Engineer: The target is a DUF4926 domain-containing protein from an unclassified Shinella, possibly just one domain of it.

Target sequence: MIGQYDYIFRHYGVRPVVGGRVEHTVTGEFGTILKEADTHKHYVHVRFDGCDQPGLCHPMELDFLAPDEIEGASAPSSSGTGGTNDVA

Starting minibinder: SPSLRLARVLSGVTSRMERFIDKMMASIRRARENGENWQEEARDMSERARETFRRVGYSANVDWDENRVVVAVAPSEKAREARRRAREAFRRLQ

Analyst: All the structures and effects on binding here come from computation, and none from an experiment.

Engineer: What does S27H do, in the binder's first helix?

Analyst: The design ranks lower than the start, which remains the running best. The binder's small Ser27 rests against the target's Met60. With histidine, the complex cannot be modelled reliably, so the new contacts are unknown, though a ring may be awkward to fit there.

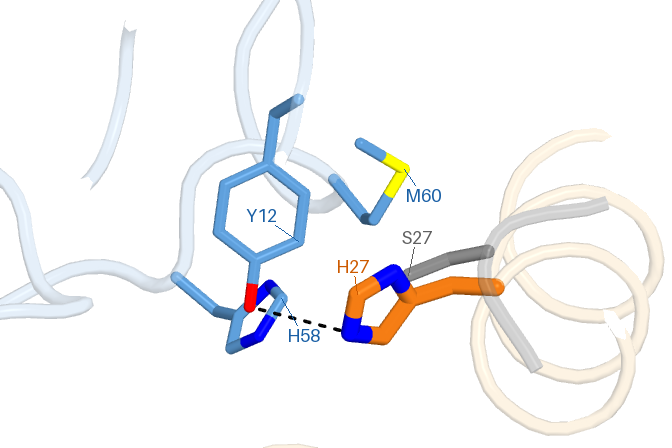
S27H is shown with the target's Tyr12, His58 and Met60, with the old side chain gray, the new one orange and target residues blue. The close-ups each come from a single predicted structure, whose polar contacts are dashed; the text counts only contacts that most of the models share.

Engineer: What about M45L with T52V, both in the second helix?

Analyst: That design ranks far higher and becomes the running best. The binder's Leu45 lies against the target's His58 and Met60, as methionine does. Its Val52 keeps threonine's contact with the target's His24 and Val26 but gives up a hydrogen bond to Glu61. A less flexible side chain at 45 and a wholly nonpolar one at 52 may suit these surfaces, but neither can be credited separately.

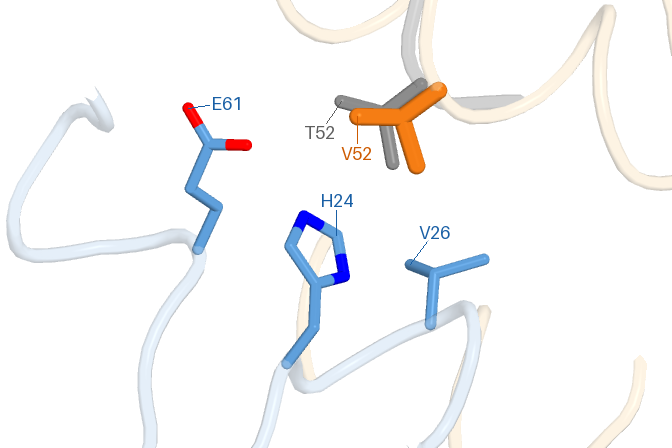
T52V is shown with the target's His24, Val26 and Glu61.

Engineer: On top of those, how do N34R in the first helix and W64M in the second strand fare?

Analyst: The result is expected to be a stronger binder, and both carry forward. Where Asn34 has no lasting contact, the longer Arg34 hydrogen-bonds to the backbone of the target's His11. Binder position 64 stays off the target with either residue. Elsewhere, the binder's Phe20 gains contact with the target's Thr25, while its Glu41 loses a hydrogen bond to His58 and its Arg48 stops nestling against Glu61. Arginine's reach is a plausible explanation, although Met64 could contribute through the fold.

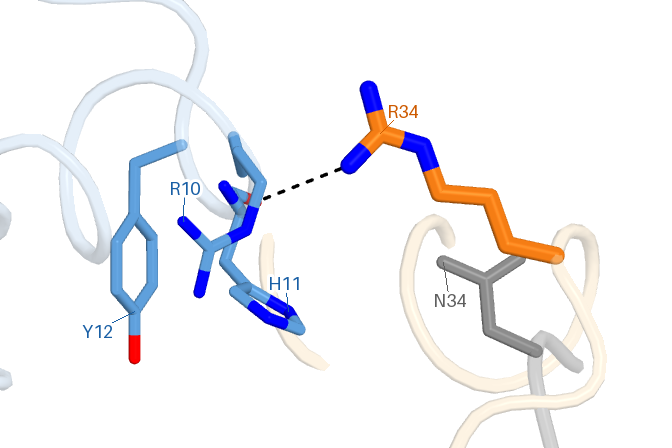
N34R is shown with the target's Arg10, His11 and Tyr12.

Engineer: And E36Q, in a binder loop, with D44G in the second helix?

Analyst: It ranks far below the running best. The binder's Glu36 only grazes the target's His11, whereas its Asp44 hydrogen-bonds to the target's His42 and Tyr43 and lies against that tyrosine. No trustworthy arrangement emerges for the variant. Glycine cannot make those side-chain bonds and tends to loosen helices, so it is the likelier cause, though the pair leaves that open.

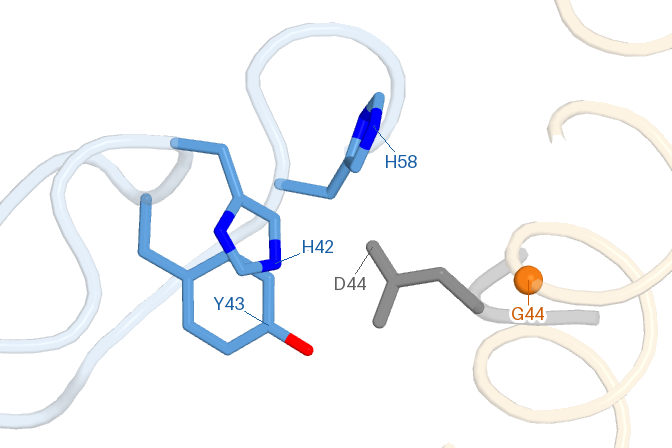
D44G is shown with the target's His42, Tyr43 and His58.

Engineer: What happens with R16H and V56F, one in each of those helices?

Analyst: A much weaker binder is expected. The binder's Arg16 forms a salt bridge with the target's Glu23 and leans on Val26, which the binder's Val56 only brushes. The variant's placement is uncertain. Histidine is shorter than arginine and mostly neutral, so it may lose the bridge, while phenylalanine may crowd the target's loop.

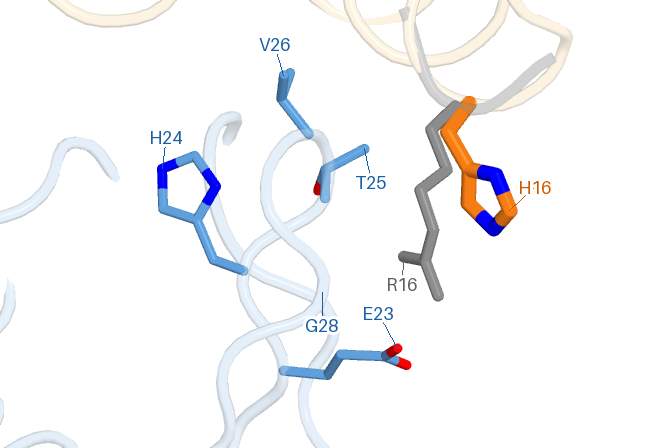
R16H is shown with the target's Glu23, His24, Thr25, Val26 and Gly28, with the variant laid onto the earlier design's pose.

Engineer: How does R19L do alone, in the first helix?

Analyst: This design ranks much lower. The binder's Arg19 lies along the target's Thr25 and forms a salt bridge with Asp63, while Leu19 keeps no consistent contact. Neighboring binder residues lose contacts too: Arg16 with the target's Val26, Phe20 with Thr25, and Lys23 with the Met60 backbone. The arginine appears to help seat this whole stretch of helix.

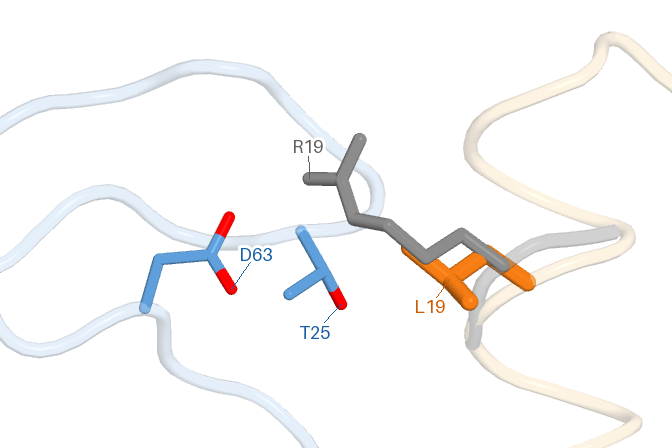
R19L is shown with the target's Thr25 and Asp63.

Engineer: What about S11E, in the binder's first strand?

Analyst: It ranks higher, so Glu11 joins the running best. Neither serine nor glutamate at this binder position holds a contact with the target, and the contacts do not explain the gain.

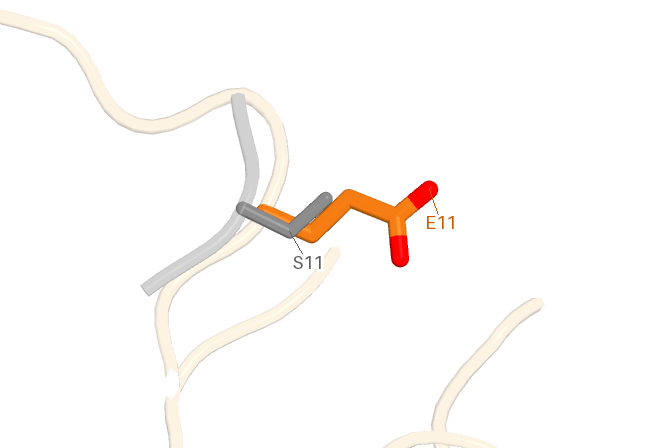
S11E is shown, with no target residue close enough to be drawn.

Engineer: Back at binder position 19, what does R19M give?

Analyst: The design is expected to be a far weaker binder than the running best. Methionine is long and flexible but uncharged, and it retains neither of arginine's contacts, with the target's Thr25 and Asp63. The binder's Arg16 picks up a salt bridge to Asp63 but leaves Val26, and its Phe20 and Lys23 lose their hold on Thr25. Together with the leucine result, this suggests that a greasy chain cannot stand in for the charged group.

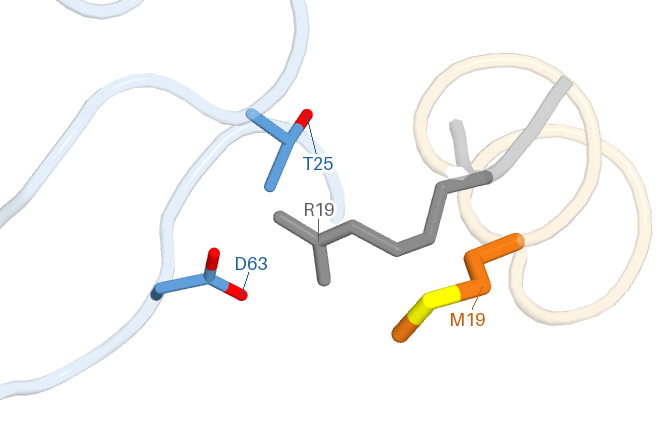
R19M is shown with the target's Thr25 and Asp63.

Engineer: And R19M combined with R55Y, in the second helix?

Analyst: That also falls far down the ranking. The pair removes the charges behind the salt bridges from the binder's Arg19 to the target's Asp63 and from its Arg55 to Glu29, and the docking becomes unreliable. Since R19M is already costly alone, this says little about tyrosine, except that it offers no rescue.

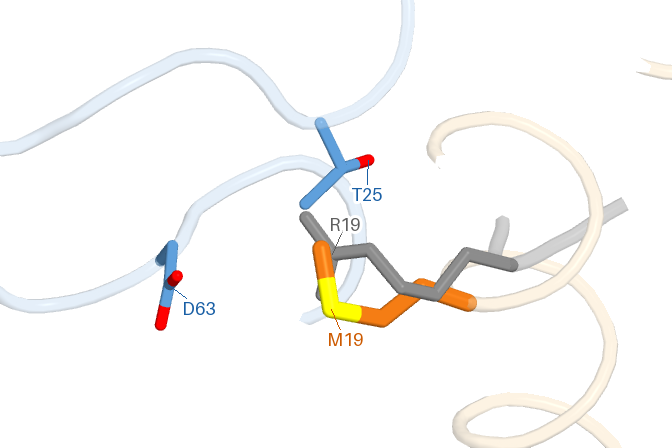
R19M is shown with the target's Thr25 and Asp63.

Engineer: How about R16W together with L45I?

Analyst: Predicted binding is much weaker. In the running best, the binder's Arg16 bridges to the target's Glu23, hydrogen-bonds to the backbone of His24 and Thr25, and touches Val26. Its Leu45 sits on the target's His58 and Met60. The variant has no dependable placement. Tryptophan lacks arginine's charge and fan of hydrogen-bond donors, and isoleucine branches nearer the backbone than leucine, so either could be responsible.

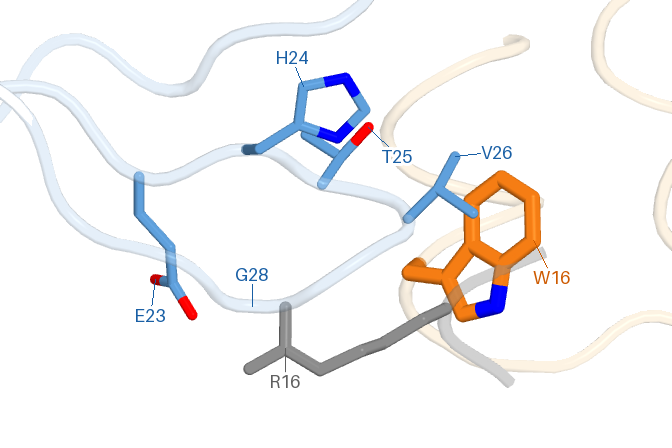
R16W is shown with the target's Glu23, His24, Thr25, Val26 and Gly28.

Engineer: What do R48K and V56L do, both in the second helix?

Analyst: They put the design far below the running best. The binder's Arg48 lies against the target's Tyr43 and forms a salt bridge with Glu61, while its Val56 is at the fringe of Val26. The new contacts cannot be read with confidence. Lysine keeps the charge but lacks arginine's flat end, which suits aromatic neighbors, and leucine adds bulk. Even chemically similar replacements can be costly, though the cause here is unresolved.

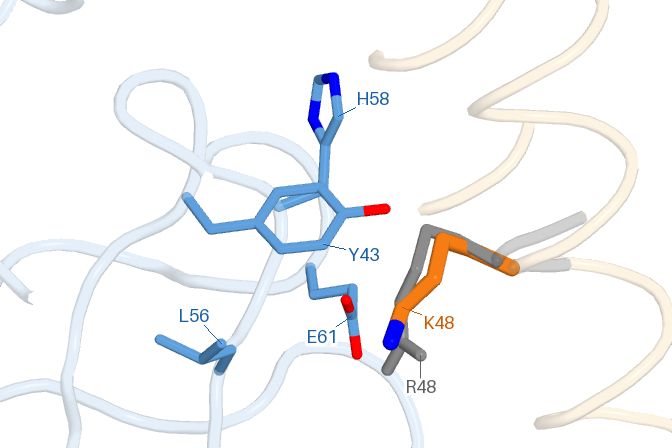
R48K is shown with the target's Tyr43, Leu56, His58 and Glu61.

Engineer: And L45Q on its own?

Analyst: It is expected to be a considerably weaker binder. The binder's Leu45 covers the target's His58 and Met60, and with glutamine the complex has no convincing arrangement. Methionine and leucine both make that contact, so the site seems to want a nonpolar side chain. A buried amide would shed water, perhaps without finding new partners.

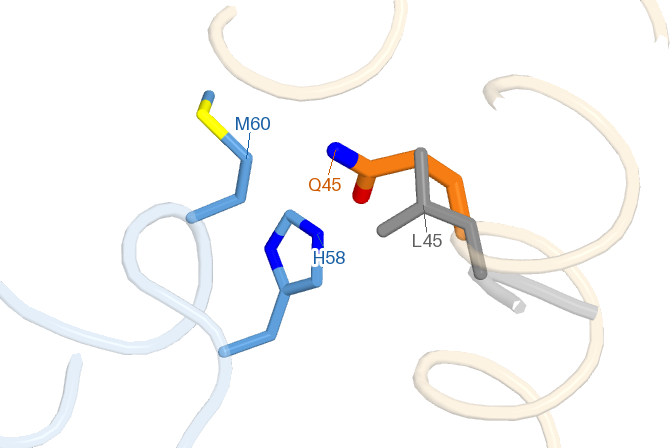
L45Q is shown with the target's His58 and Met60.

Engineer: What follows from F20H, in the first helix?

Analyst: A large drop in rank follows. The binder's Phe20 spans the target's Thr25, Val26, Met60 and Glu61. His20 adds a hydrogen bond to Thr25 and keeps the other contacts, except for Met60. The binder's Arg16 settles against the target's Thr25 and Gly28 but loses its bond to the Thr25 backbone, and its Arg19 and Lys23 also lose contacts with Thr25. The new hydrogen bond apparently cannot repay the loss of a larger, nonpolar ring.

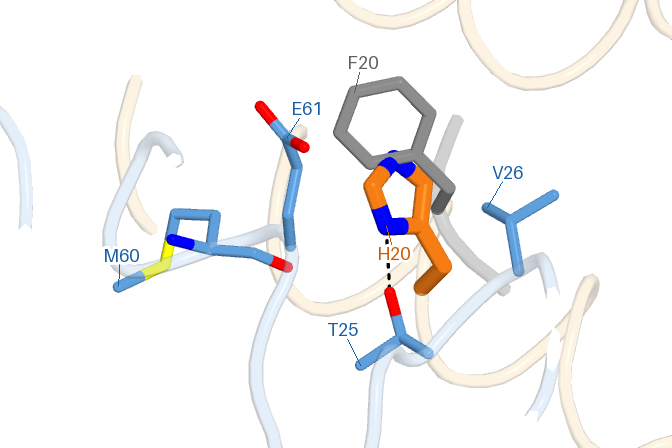
F20H is shown with the target's Thr25, Val26, Met60 and Glu61.

Engineer: How does the substitution D44Y fare?

Analyst: It ranks far lower than the running best. The binder's Tyr44 touches the target's His42 but loses aspartate's hydrogen bonds to His42 and Tyr43, along with its close fit against Tyr43. The binder's Lys23 also loses its bond to the target's Thr25. This target loop seems to favor a compact hydrogen-bond acceptor over a broad ring.

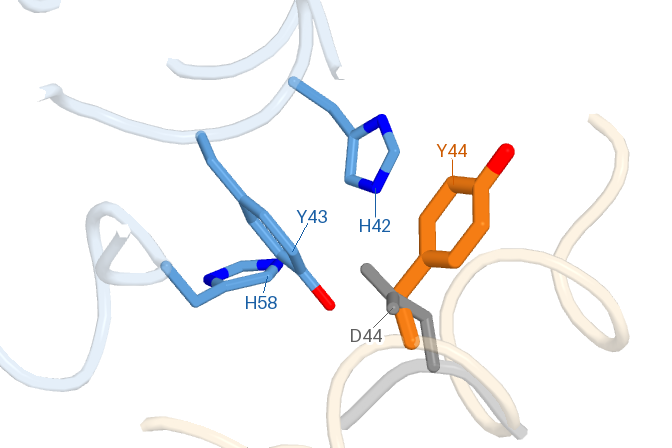
D44Y is shown with the target's His42, Tyr43 and His58.

Engineer: What about S27H paired with D44E?

Analyst: Here too, a much weaker binder is expected. The binder's His27 keeps serine's contact with the target's Met60 and adds Tyr12. Its Glu44 preserves the hydrogen bonds to the target's His42 and Tyr43, but rests against His42 instead of Tyr43. The binder's Arg16 also gains contact with the target's Gly28. These contacts do not readily explain so large a loss. S27H alone lowers the starting design's rank, so glutamate cannot simply take the blame.

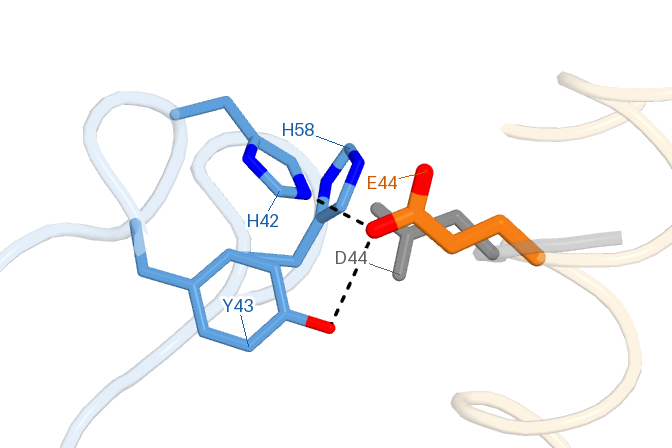
D44E is shown with the target's His42, Tyr43 and His58.

Engineer: And F20N?

Analyst: The design ranks far lower. Asparagine replaces the binder's ring over the target's Thr25, Val26, Met60 and Glu61 with a small polar amide, and the model no longer settles on a reliable complex. As with histidine, the likely problem is too little nonpolar surface to fill the site.

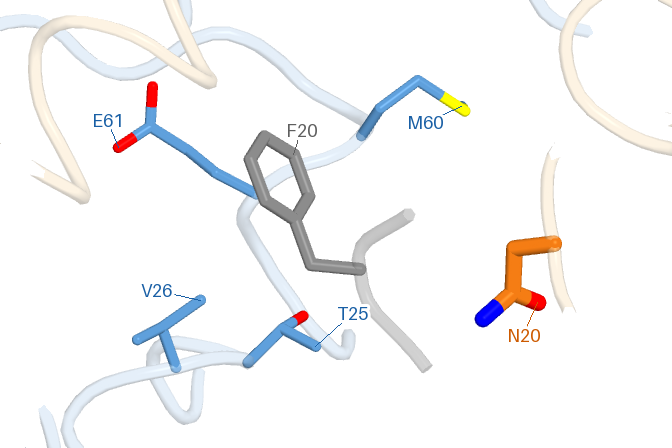
F20N is shown with the target's Thr25, Val26, Met60 and Glu61, with the variant laid onto the earlier design's pose.

Engineer: Which design is best overall?

Analyst: It is the one carrying S11E, N34R, M45L, T52V and W64M. It ranks far above the start, and its interface is predicted with confidence.

Final sequence: SPSLRLARVLEGVTSRMERFIDKMMASIRRARERGENWQEEARDLSERAREVFRRVGYSANVDMDENRVVVAVAPSEKAREARRRAREAFRRLQ

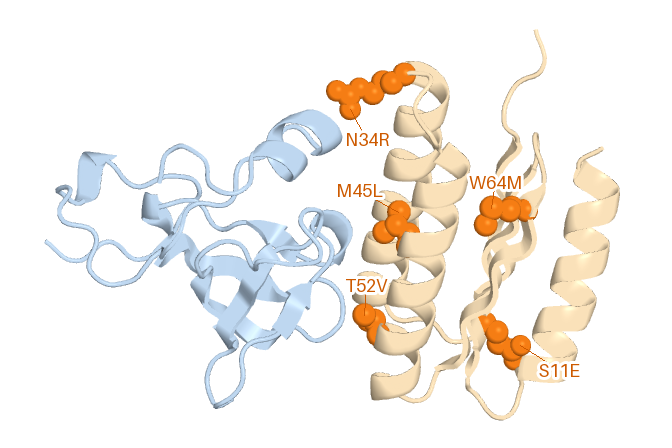
The whole final complex is shown, with the target pale blue, the binder pale orange and side chains that differ from the start as orange spheres.

Engineer: So what does this target want from a binder?

Analyst: The predictions favor a nonpolar center over the target's Val26, His58 and Met60. The binder supplies a large aromatic Phe20 and aliphatic Leu45 and Val52, supported by Phe53 and a small Ser27. Around that center, they favor long, positive side chains facing the target's acids: binder Arg16 to Glu23, Arg19 and Lys23 to Asp63, Arg48 to Glu61, and Arg55 to Glu29. Of these, only Arg19 is tested alone. Hydrogen bonds complete the rim, from the binder's Asp44 to the target's His42 and Tyr43, from its Glu41 to Tyr12, and from its Arg34 to the His11 backbone.

The clearest things to avoid in the binder are polar replacements at 20 and 45, uncharged greasy ones at 19, tyrosine at 44 and histidine at 27. Changing Arg16 or Arg48, or enlarging Val56, also looks risky, although that evidence comes only from paired substitutions.